A phenylalanine on a loop of the target lies between the second and third helices of the starting binder, within reach of both. The target is a DinB-like domain-containing protein from Cytophagales, and the design is a 78-residue minibinder. All structures and binding changes here are computational predictions, not observations.

Target sequence: MKQLTLVLFLTFAGQLYAQDAPKSEFAKDFSPAWTTSTDIAVQVAEAMPENLYDFKPNDSSMTFREQIVHMAYTAYFLTTYFSQENKPAYDQPDMSTNTKEEVVQYLRDNIVKATEKINALSDDQMNEEVKVFSGKMMKRYMAIYFVQDHLTNHRAKANLYIRINNIKPPEYGFF

Starting binder: MTLEELKEAVKELKEEMEETLKKKSSSEALFFVDDLIGSMDQLVRNFERGEVTAEEADEALDDYRSILQGMKADFENQ

The predicted pose of the binder on its target:
Amino acid sequence: MKQLTLVLFLTFAGQLYAQDAPKSEFAKDFSPAWTTSTDIAVQVAEAMPENLYDFKPNDSSMTFREQIVHMAYTAYFLTTYFSQENKPAYDQPDMSTNTKEEVVQYLRDNIVKATEKINALSDDQMNEEVKVFSGKMMKRYMAIYFVQDHLTNHRAKANLYIRINNIKPPEYGFF
Amino acid sequence: MTLEELKEAVKELKEEMEETLKKKSSSEALFFVDDLIGSMDQLVRNFERGEVTAEEADEALDDYRSILQGMKADFENQ
């Protein structure tokens, strides 16, 4: 009875984990960096007070809201764009009047979508060459890696907006 | 395709993207377009260096045009 119950529980947990787990060796190795980067992005979005969500350092800069929405959208758009042959249409929503809570949830939702795309790709798919926007070919896993580079760029800018307003932003964290 | 032809195609596409953005009252699409413009400039540099073929440059231009068509359709459905 006790050993049979343990076996069933482990079998069920293993099946649930495998359904959510990355399929490729790249995605397994990438997961700690992606998870840390996206967790910090959410913490940055949460740290800015709602009354400062439309702050920008000057007229030519994005607002804080625009930084978060852009990060969220491009995480979803780029991971989808590089994951499949049938390319997604541009469909970034207008969130200029949404609450802070709605914008942060949009970021969370798009991180989930992006992570699902990354985790669903097989080793063979990750090693296929894809064309990137500069006209060059690269391994799909390198195009996926660049999505995190883009996220890091905007996350760092948004973090600085928080500091400009004399608020201590989230800690960076060394993994 | 020649380098001059690619530069002209990129210039025309940038102008069309900028005109498309003028019809939008918010700046959400501006920053996505700025990222694409950076990619177009890099395409021209890669072609000039011989790192991208004429066929690859044509394909990249078609990719940008497809994105622009999607943006136009999205803006018209706002």
């Amino acid at each position: 009875m006790k050993q049979l119950t343990l076996v069933l529980f482990l079998t069920f947990a293993g099946q649930l984990y495998a359904q959510d787990a990355p399929k490729s060796e790249f995605a397994k190795d990438f997961s700690p960096a992606w998870t840390t980067s996206t967790d910090i992005a959410v913490q940055v979005a949460e740290a800015m007070p709602e009354n400062l969500y439309d702050f920008k350092p000057n007229d030519s800069s994005m607002t804080f809201r625009e930084q978060i929405v852009h990060m969220a959208y491009t995480a979803y758009f780029l991971t989808t764009y590089f994951s499949q042959e049938n390319k997604p249409a541009y469909d970034q929503p207008d969130m200029s009047t949404n609450t802070k809570e709605e914008v942060v949830q949009y970021l969370r939702d798009n991180i989930v979508k992006a992570t699902e795309k990354i985790n669903a790709l097989s080793d063979d798919q990750m090693n296929e060459e894809v064309k990137v926007f500069s006209g060059k070919m690269m391994k799909r896993y390198m195009a996926i890696y660049f999505v995190q580079d883009h996220l890091t760029n905007h996350r760092a800018k948004a973090n600085l907006y928080i500091r400009i307003n004399n608020i201590k932003p989230p800690e960076y964290g060394f993994f | 395709m020649t380098l001059e032809e690619l530069k002209e195609a990129v210039k025309e596409l940038k102008e069309e993207m900028e005109e498309t953005l003028k019809k939008k009252s918010s700046s959400e699409a501006l920053f996505f377009v700025d990222d694409l413009i950076g990619s177009m400039d890099q395409l021209v540099r890669n072609f000039e260096r011989g790192e991208v073929t004429a066929e690859e440059a044509d394909e990249a231009l078609d990719d940008y045009r497809s994105i622009l068509q999607g943006m136009k359709a999205d803006f018209e459905n706002q």

That phenylalanine, the target's Phe133, shares a stretch of chain with Lys131, Ser134, Gly135 and Lys136. The site also includes an aromatic patch (Tyr73, Phe77, Tyr90) and a histidine cluster (His70, His150, His154). Each trial makes replacements in the binder and is compared with the baseline, the best design so far.

Problem 1. Would changing valine 52 to phenylalanine make binding worse or better?

Solution. Much worse, by prediction. The binder's loop residue Val52 rests against the target's Gly135 and Lys136. With phenylalanine, the complex cannot be modelled reliably, perhaps because the ring needs more room than this spot offers.

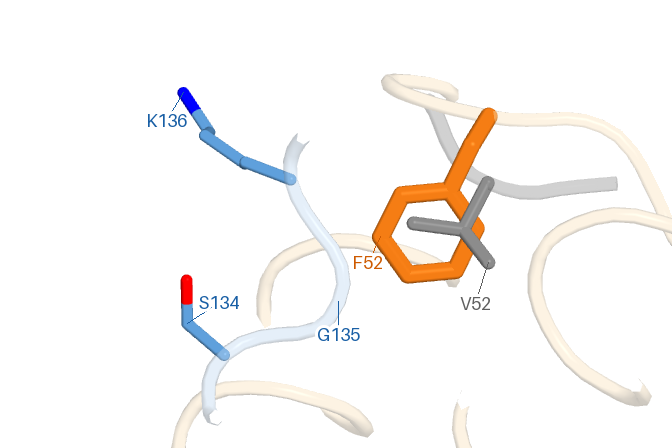
Valine 52 to phenylalanine near the target's Ser134, Gly135 and Lys136, with the old side chain gray, the new one orange and target residues blue. Here and below, any dashes link polar atoms that lie close in one sampled model; the text follows the consensus of the predictions, so the two can differ.

Problem 2. Leucine 36 to isoleucine with asparagine 46 to serine: keep or toss?

Solution. Toss; predicted binding worsens sharply. On binder helix 2, Leu36 has no lasting target contact, while Asn46 hydrogen-bonds to the backbone of the target's Ser134 and touches Lys136. Serine may be too short for that bond, but the variant's placement is uncertain and neither replacement is isolated.

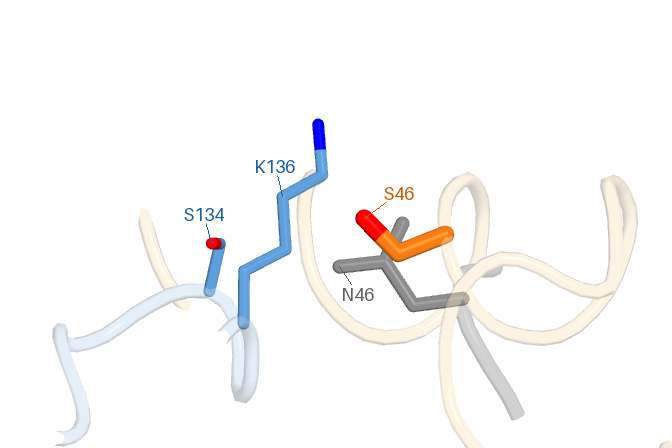
Asparagine 46 to serine beside the target's Ser134 and Lys136.

Problem 3. What follows from changing alanine 29 to tyrosine and aspartate 63 to tyrosine?

Solution. Predicted binding weakens. Binder loop position 29 only grazes the target's Tyr90 either way. On helix 3, position 63 trades a salt bridge with the target's Lys131 for contact with Tyr81 and Phe133, plausibly a poor exchange. The binder's Ser27 and Glu28 also lose contacts, so the cause may be shared.

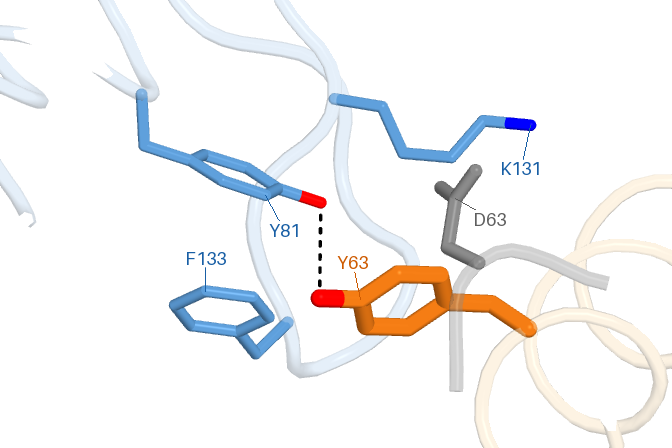
Aspartate 63 to tyrosine among the target's Tyr81, Lys131 and Phe133.

Problem 4. Sort serine 39 to glycine with leucine 43 to phenylalanine: stronger binder, weaker binder or no change?

Solution. A far weaker binder is predicted. From helix 2, Ser39 meets the target's Phe133 and Leu43 meets its Ser134. No dependable arrangement emerges afterward. Glycine could loosen the helix, or phenylalanine could crowd the target loop.

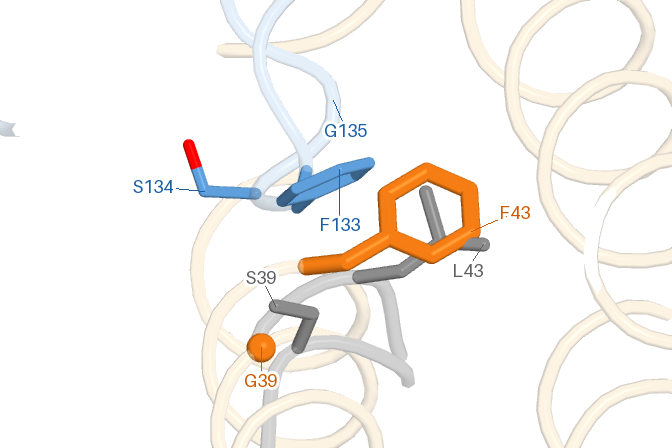
Serine 39 to glycine and leucine 43 to phenylalanine near the target's Phe133, Ser134 and Gly135.

Problem 5. True or false: asparagine 46 to aspartate with glutamate 56 to glutamine weakens binding.

Solution. True, and greatly, in the model. Glu56, on binder helix 3, only brushes the target's Lys131, Gly135 and Met137. Aspartate at 46 lacks the amide hydrogens that asparagine can offer the target's Ser134 backbone. This makes position 46 a suspect again, though the replacements are paired and the new complex is too uncertain to inspect.

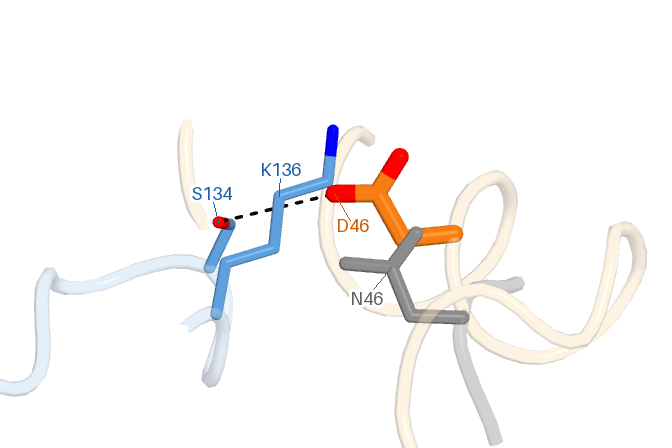
Asparagine 46 to aspartate beside the target's Ser134 and Lys136.

Problem 6. Would changing tyrosine 64 to histidine and aspartate 74 to histidine make binding worse or better?

Solution. Better, by prediction, and both enter the baseline. On helix 3, His64 preserves tyrosine's contact with the target's Phe133 and the hydrogen bond to its backbone. His74 still meets the target's Tyr90 and now reaches Asp91. Removing a negative charge near that aspartate may help, although neither histidine is tested alone.

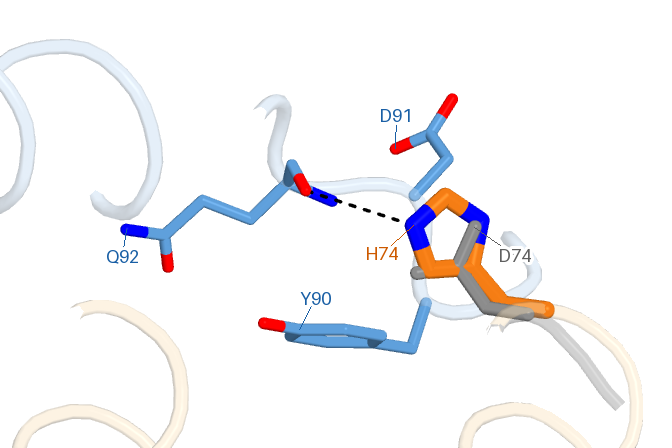
Aspartate 74 to histidine near the target's Tyr90, Asp91 and Gln92.

Problem 7. Glutamate 28 to arginine, glutamine 42 to glutamate and phenylalanine 75 to tyrosine: keep or toss?

Solution. Toss; computed binding is much worse. The binder's loop residue Glu28 lies against the target's like-charged Asp94 and bonds to the Met95 backbone. Arginine might seem a natural partner for Asp94, yet it holds no stable contact. Binder position 42 stays against the target's Ser134, while position 75 gives up the target's Tyr90 for a hydrogen bond to the Gln92 backbone. The binder's Asn46 also loses a bond to Ser134, so the damage appears distributed.

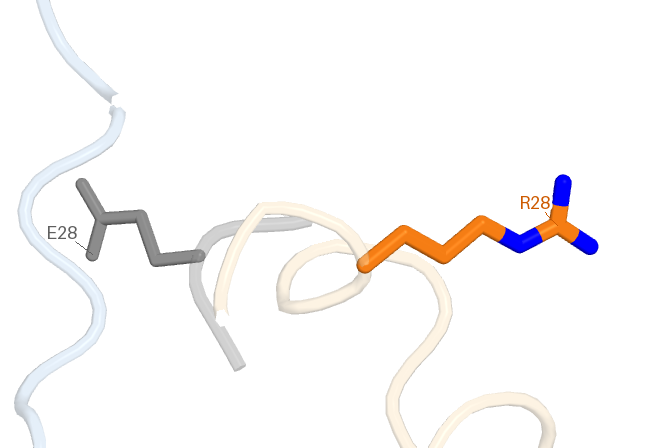
Glutamate 28 to arginine, with the old binder laid onto the new pose and no target residue close enough to draw.

Problem 8. What consequence does glutamate 28 to tyrosine have for binding?

Solution. Predicted binding becomes weaker. Tyrosine removes the like-charge pairing with the target's Asp94, spreads across Glu66, Val69, Gln92 and Asp94 through Ser96, and moves its backbone hydrogen bond from Met95 to Ser96. This wider footprint does not explain the decline.

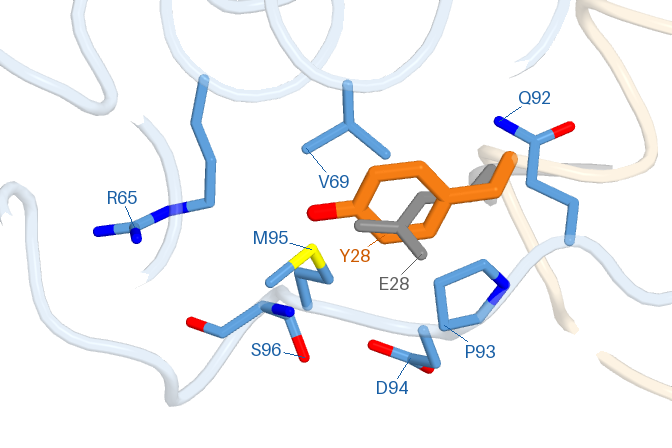
Glutamate 28 to tyrosine near the target's Val69 and Gln92 through Ser96.

Problem 9. Sort phenylalanine 31 to glycine: stronger binder, weaker binder or no change?

Solution. A stronger binder is predicted, and Gly31 joins the baseline. On helix 2, Phe31 presses against the target's Met62 and Glu66, whereas glycine only skims Met62 and His70. Removing the ring might relieve crowding, but the contacts alone do not account for the gain.

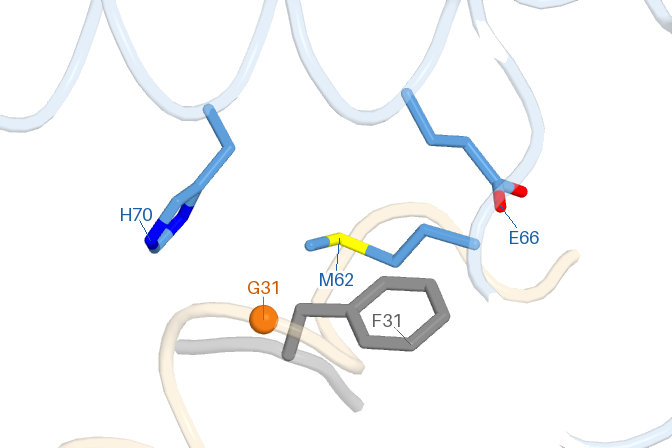
Phenylalanine 31 to glycine near the target's Met62, Glu66 and His70.

Problem 10. True or false: glutamate 59 to aspartate, glycine 70 to leucine and methionine 71 to glutamate together weaken binding.

Solution. True; the predicted loss is large. On binder helix 3, Glu59 forms a salt bridge with the target's Lys131, Gly70 lies just beside the target's Tyr90, and Met71 leans on that ring. The variant finds no trustworthy placement. Shorter reach at 59, bulk at 70 or charge at 71 could each contribute.

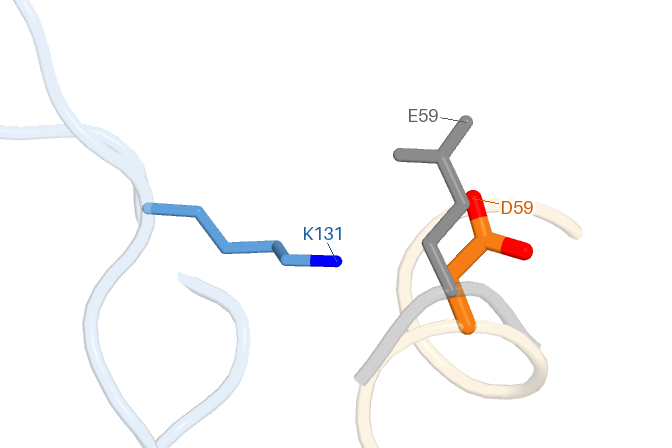
Glutamate 59 to aspartate beside the target's Lys131.

Problem 11. Would changing valine 52 to tyrosine make binding worse or better?

Solution. Much worse, the model says. Tyr52 keeps touching the target's Gly135 and adds a hydrogen bond to the Ser134 backbone, but loses Lys136. The binder's Asn46 and Glu51 also stop resting against Lys136, and Asn46 loses a bond to Ser134. Together with trial 1, this suggests that a ring here displaces its neighbors.

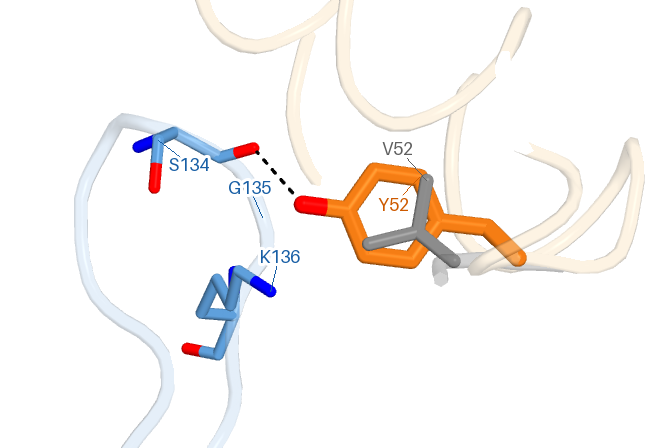
Valine 52 to tyrosine near the target's Ser134, Gly135 and Lys136.

Problem 12. Leucine 30 to tyrosine with serine 39 to alanine: keep or toss?

Solution. Either; predicted binding is about the same, so the baseline stands. On helix 2, position 30 loses its contact with the target's Met62, while Ala39 meets the target's Phe133 as serine does. The serine hydroxyl seems dispensable, unless the replacements offset each other.

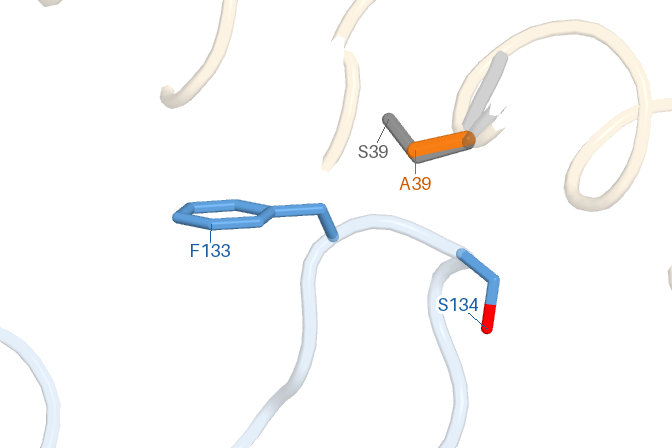
Serine 39 to alanine beside the target's Phe133 and Ser134.

Problem 13. What consequence does alanine 29 to leucine have for binding?

Solution. Computed binding weakens. Leucine turns this loop position's glancing touch on the target's Tyr90 into firm contact, and the binder's Phe32 gains the target's His70. Those additions leave the loss unexplained, though the larger tyrosine at 29 also belongs to a variant predicted to be weaker.

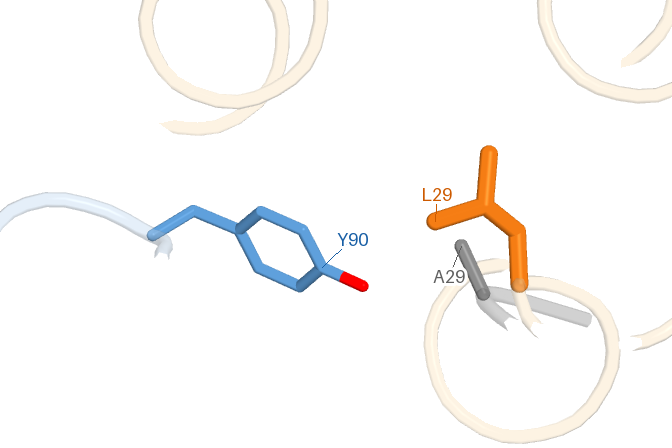
Alanine 29 to leucine beside the target's Tyr90.

Problem 14. Sort glutamate 51 to glutamine: stronger binder, weaker binder or no change?

Solution. Essentially no change is predicted, and Glu51 stays. This binder loop residue remains against the target's Lys136, with a hydrogen bond replacing the salt bridge. A neutral polar partner apparently suffices.

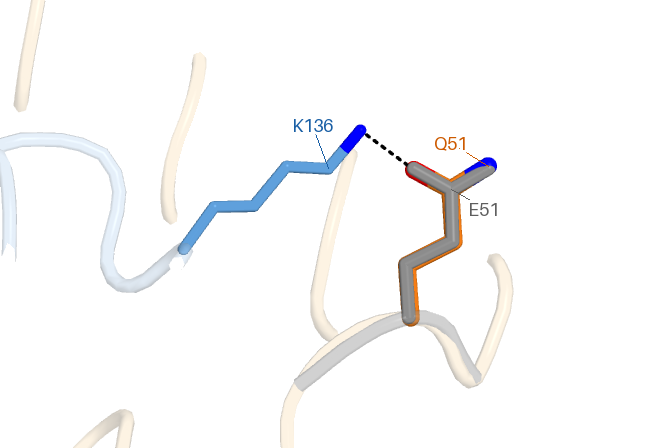
Glutamate 51 to glutamine beside the target's Lys136.

Problem 15. True or false: lysine 24 to tyrosine weakens binding.

Solution. False; predicted binding barely shifts, and the baseline is retained. Neither side chain at this binder loop position engages the target consistently, which probably explains the indifference.

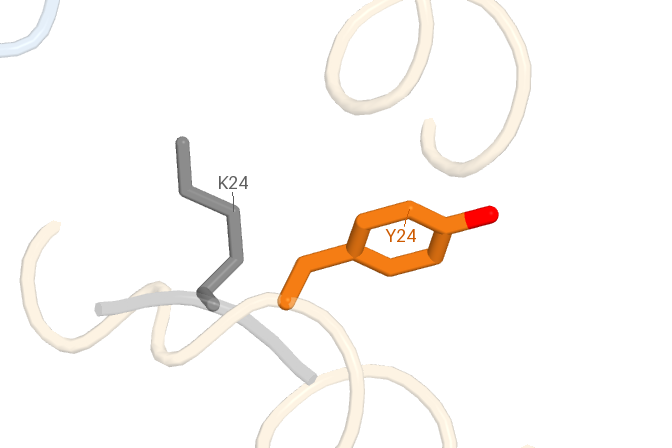
Lysine 24 to tyrosine, with no target residue close enough to draw.

Problem 16. Would changing phenylalanine 32 to leucine and serine 39 to isoleucine make binding worse or better?

Solution. Far worse, by prediction. From helix 2, Phe32 nestles among the target's Tyr73, Thr74, Phe77 and Tyr90, and leucine retains only Tyr90. Ile39 touches the target's Ser134 as well as Phe133, while the binder's Asn46 loses a bond to Ser134. An underfilled aromatic patch and crowding at 39 are both plausible causes.

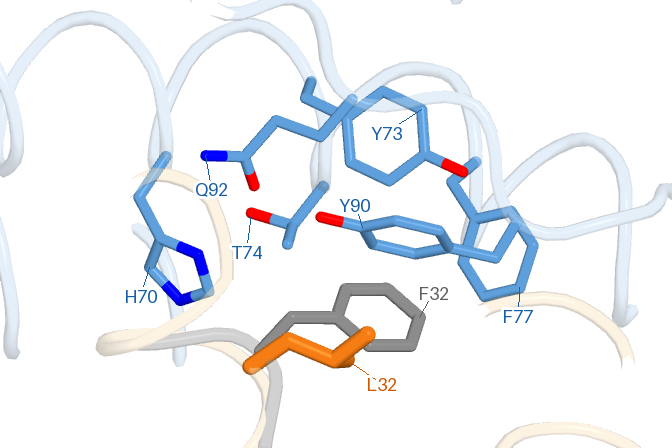
Phenylalanine 32 to leucine among the target's Tyr73, Thr74, Phe77 and Tyr90.

Problem 17. Aspartate 35 to glutamine: keep or toss?

Solution. Toss; predicted binding worsens. Asp35, on helix 2, hydrogen-bonds to the target's His70 and His150. The longer, neutral glutamine bonds to His150 and His154 instead. The cluster appears to prefer a short carboxylate, although length and charge change together here.

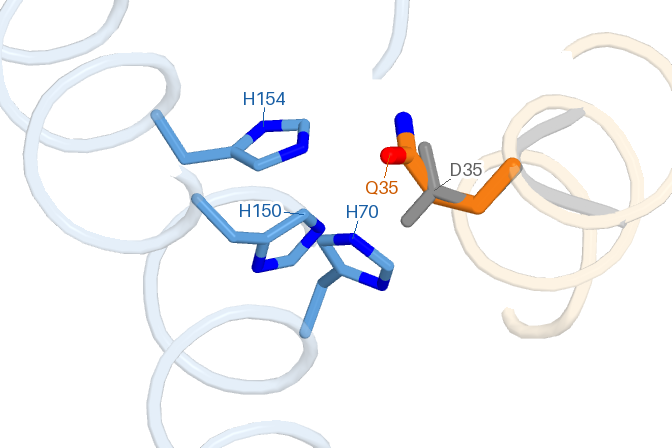
Aspartate 35 to glutamine among the target's His70, His150 and His154.

Problem 18. What follows from changing glutamate 28 to tyrosine, glutamate 56 to leucine and glycine 70 to serine?

Solution. Predicted binding strengthens, and all three are carried forward. Tyr28 lies along the target's Gln92, Pro93 and Asp94, bonding to the Gln92 backbone without glutamate's charge repulsion. Leu56 settles against the target's Lys131 and Met137, a good match for its hydrocarbon side chain. Ser70 adds a hydrogen bond to the target's Tyr90 backbone. These gains seem to outweigh losing the binder's Ser27 hydrogen bond and Glu59 salt bridge. Tyr28 alone fares worse on an earlier baseline, so its surroundings may matter, or its companions may carry it.

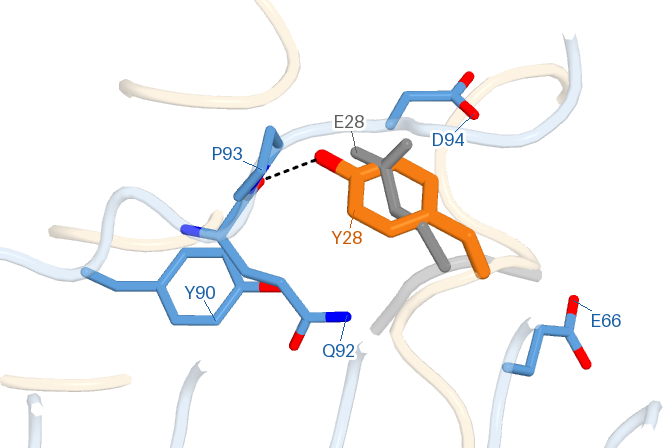
Glutamate 28 to tyrosine near the target's Gln92, Pro93 and Asp94.

The best design overall comes from trial 18 and carries Tyr28, Gly31, Leu56, His64, Ser70 and His74. It is predicted to bind far better than the start, with a confidently modelled interface.

Final binder: MTLEELKEAVKELKEEMEETLKKKSSSYALGFVDDLIGSMDQLVRNFERGEVTAELADEALDDHRSILQSMKAHFENQ

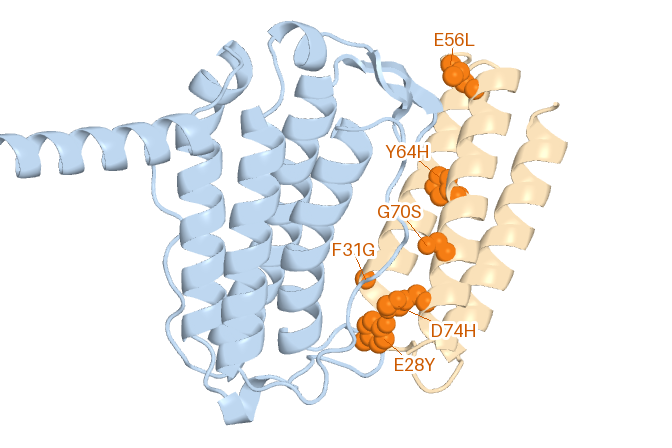
The final complex, with the target pale blue, the binder pale orange and side chains that differ from the start as orange spheres.

For this target, the predictions favor a short acid at binder position 35 for the histidine cluster, a compact valine at 52 against the target's Gly135 and Lys136, and glycine over phenylalanine at 31. Either glutamate or glutamine serves at 51. Evidence from combined replacements also supports an aromatic ring at 32 for the target's aromatic patch, asparagine at 46 for its Ser134 backbone, serine or alanine at 39 beside its Phe133, and an acid at 63 for its Lys131.

The model favors histidines at binder positions 64 and 74 as a pair, and Tyr28, Leu56 and Ser70 as a group, with Met71 and Phe75 left against the target's Tyr90. It disfavors rings at 52, extra bulk at 29 and glutamine at 35, even where the larger side chain makes new contacts.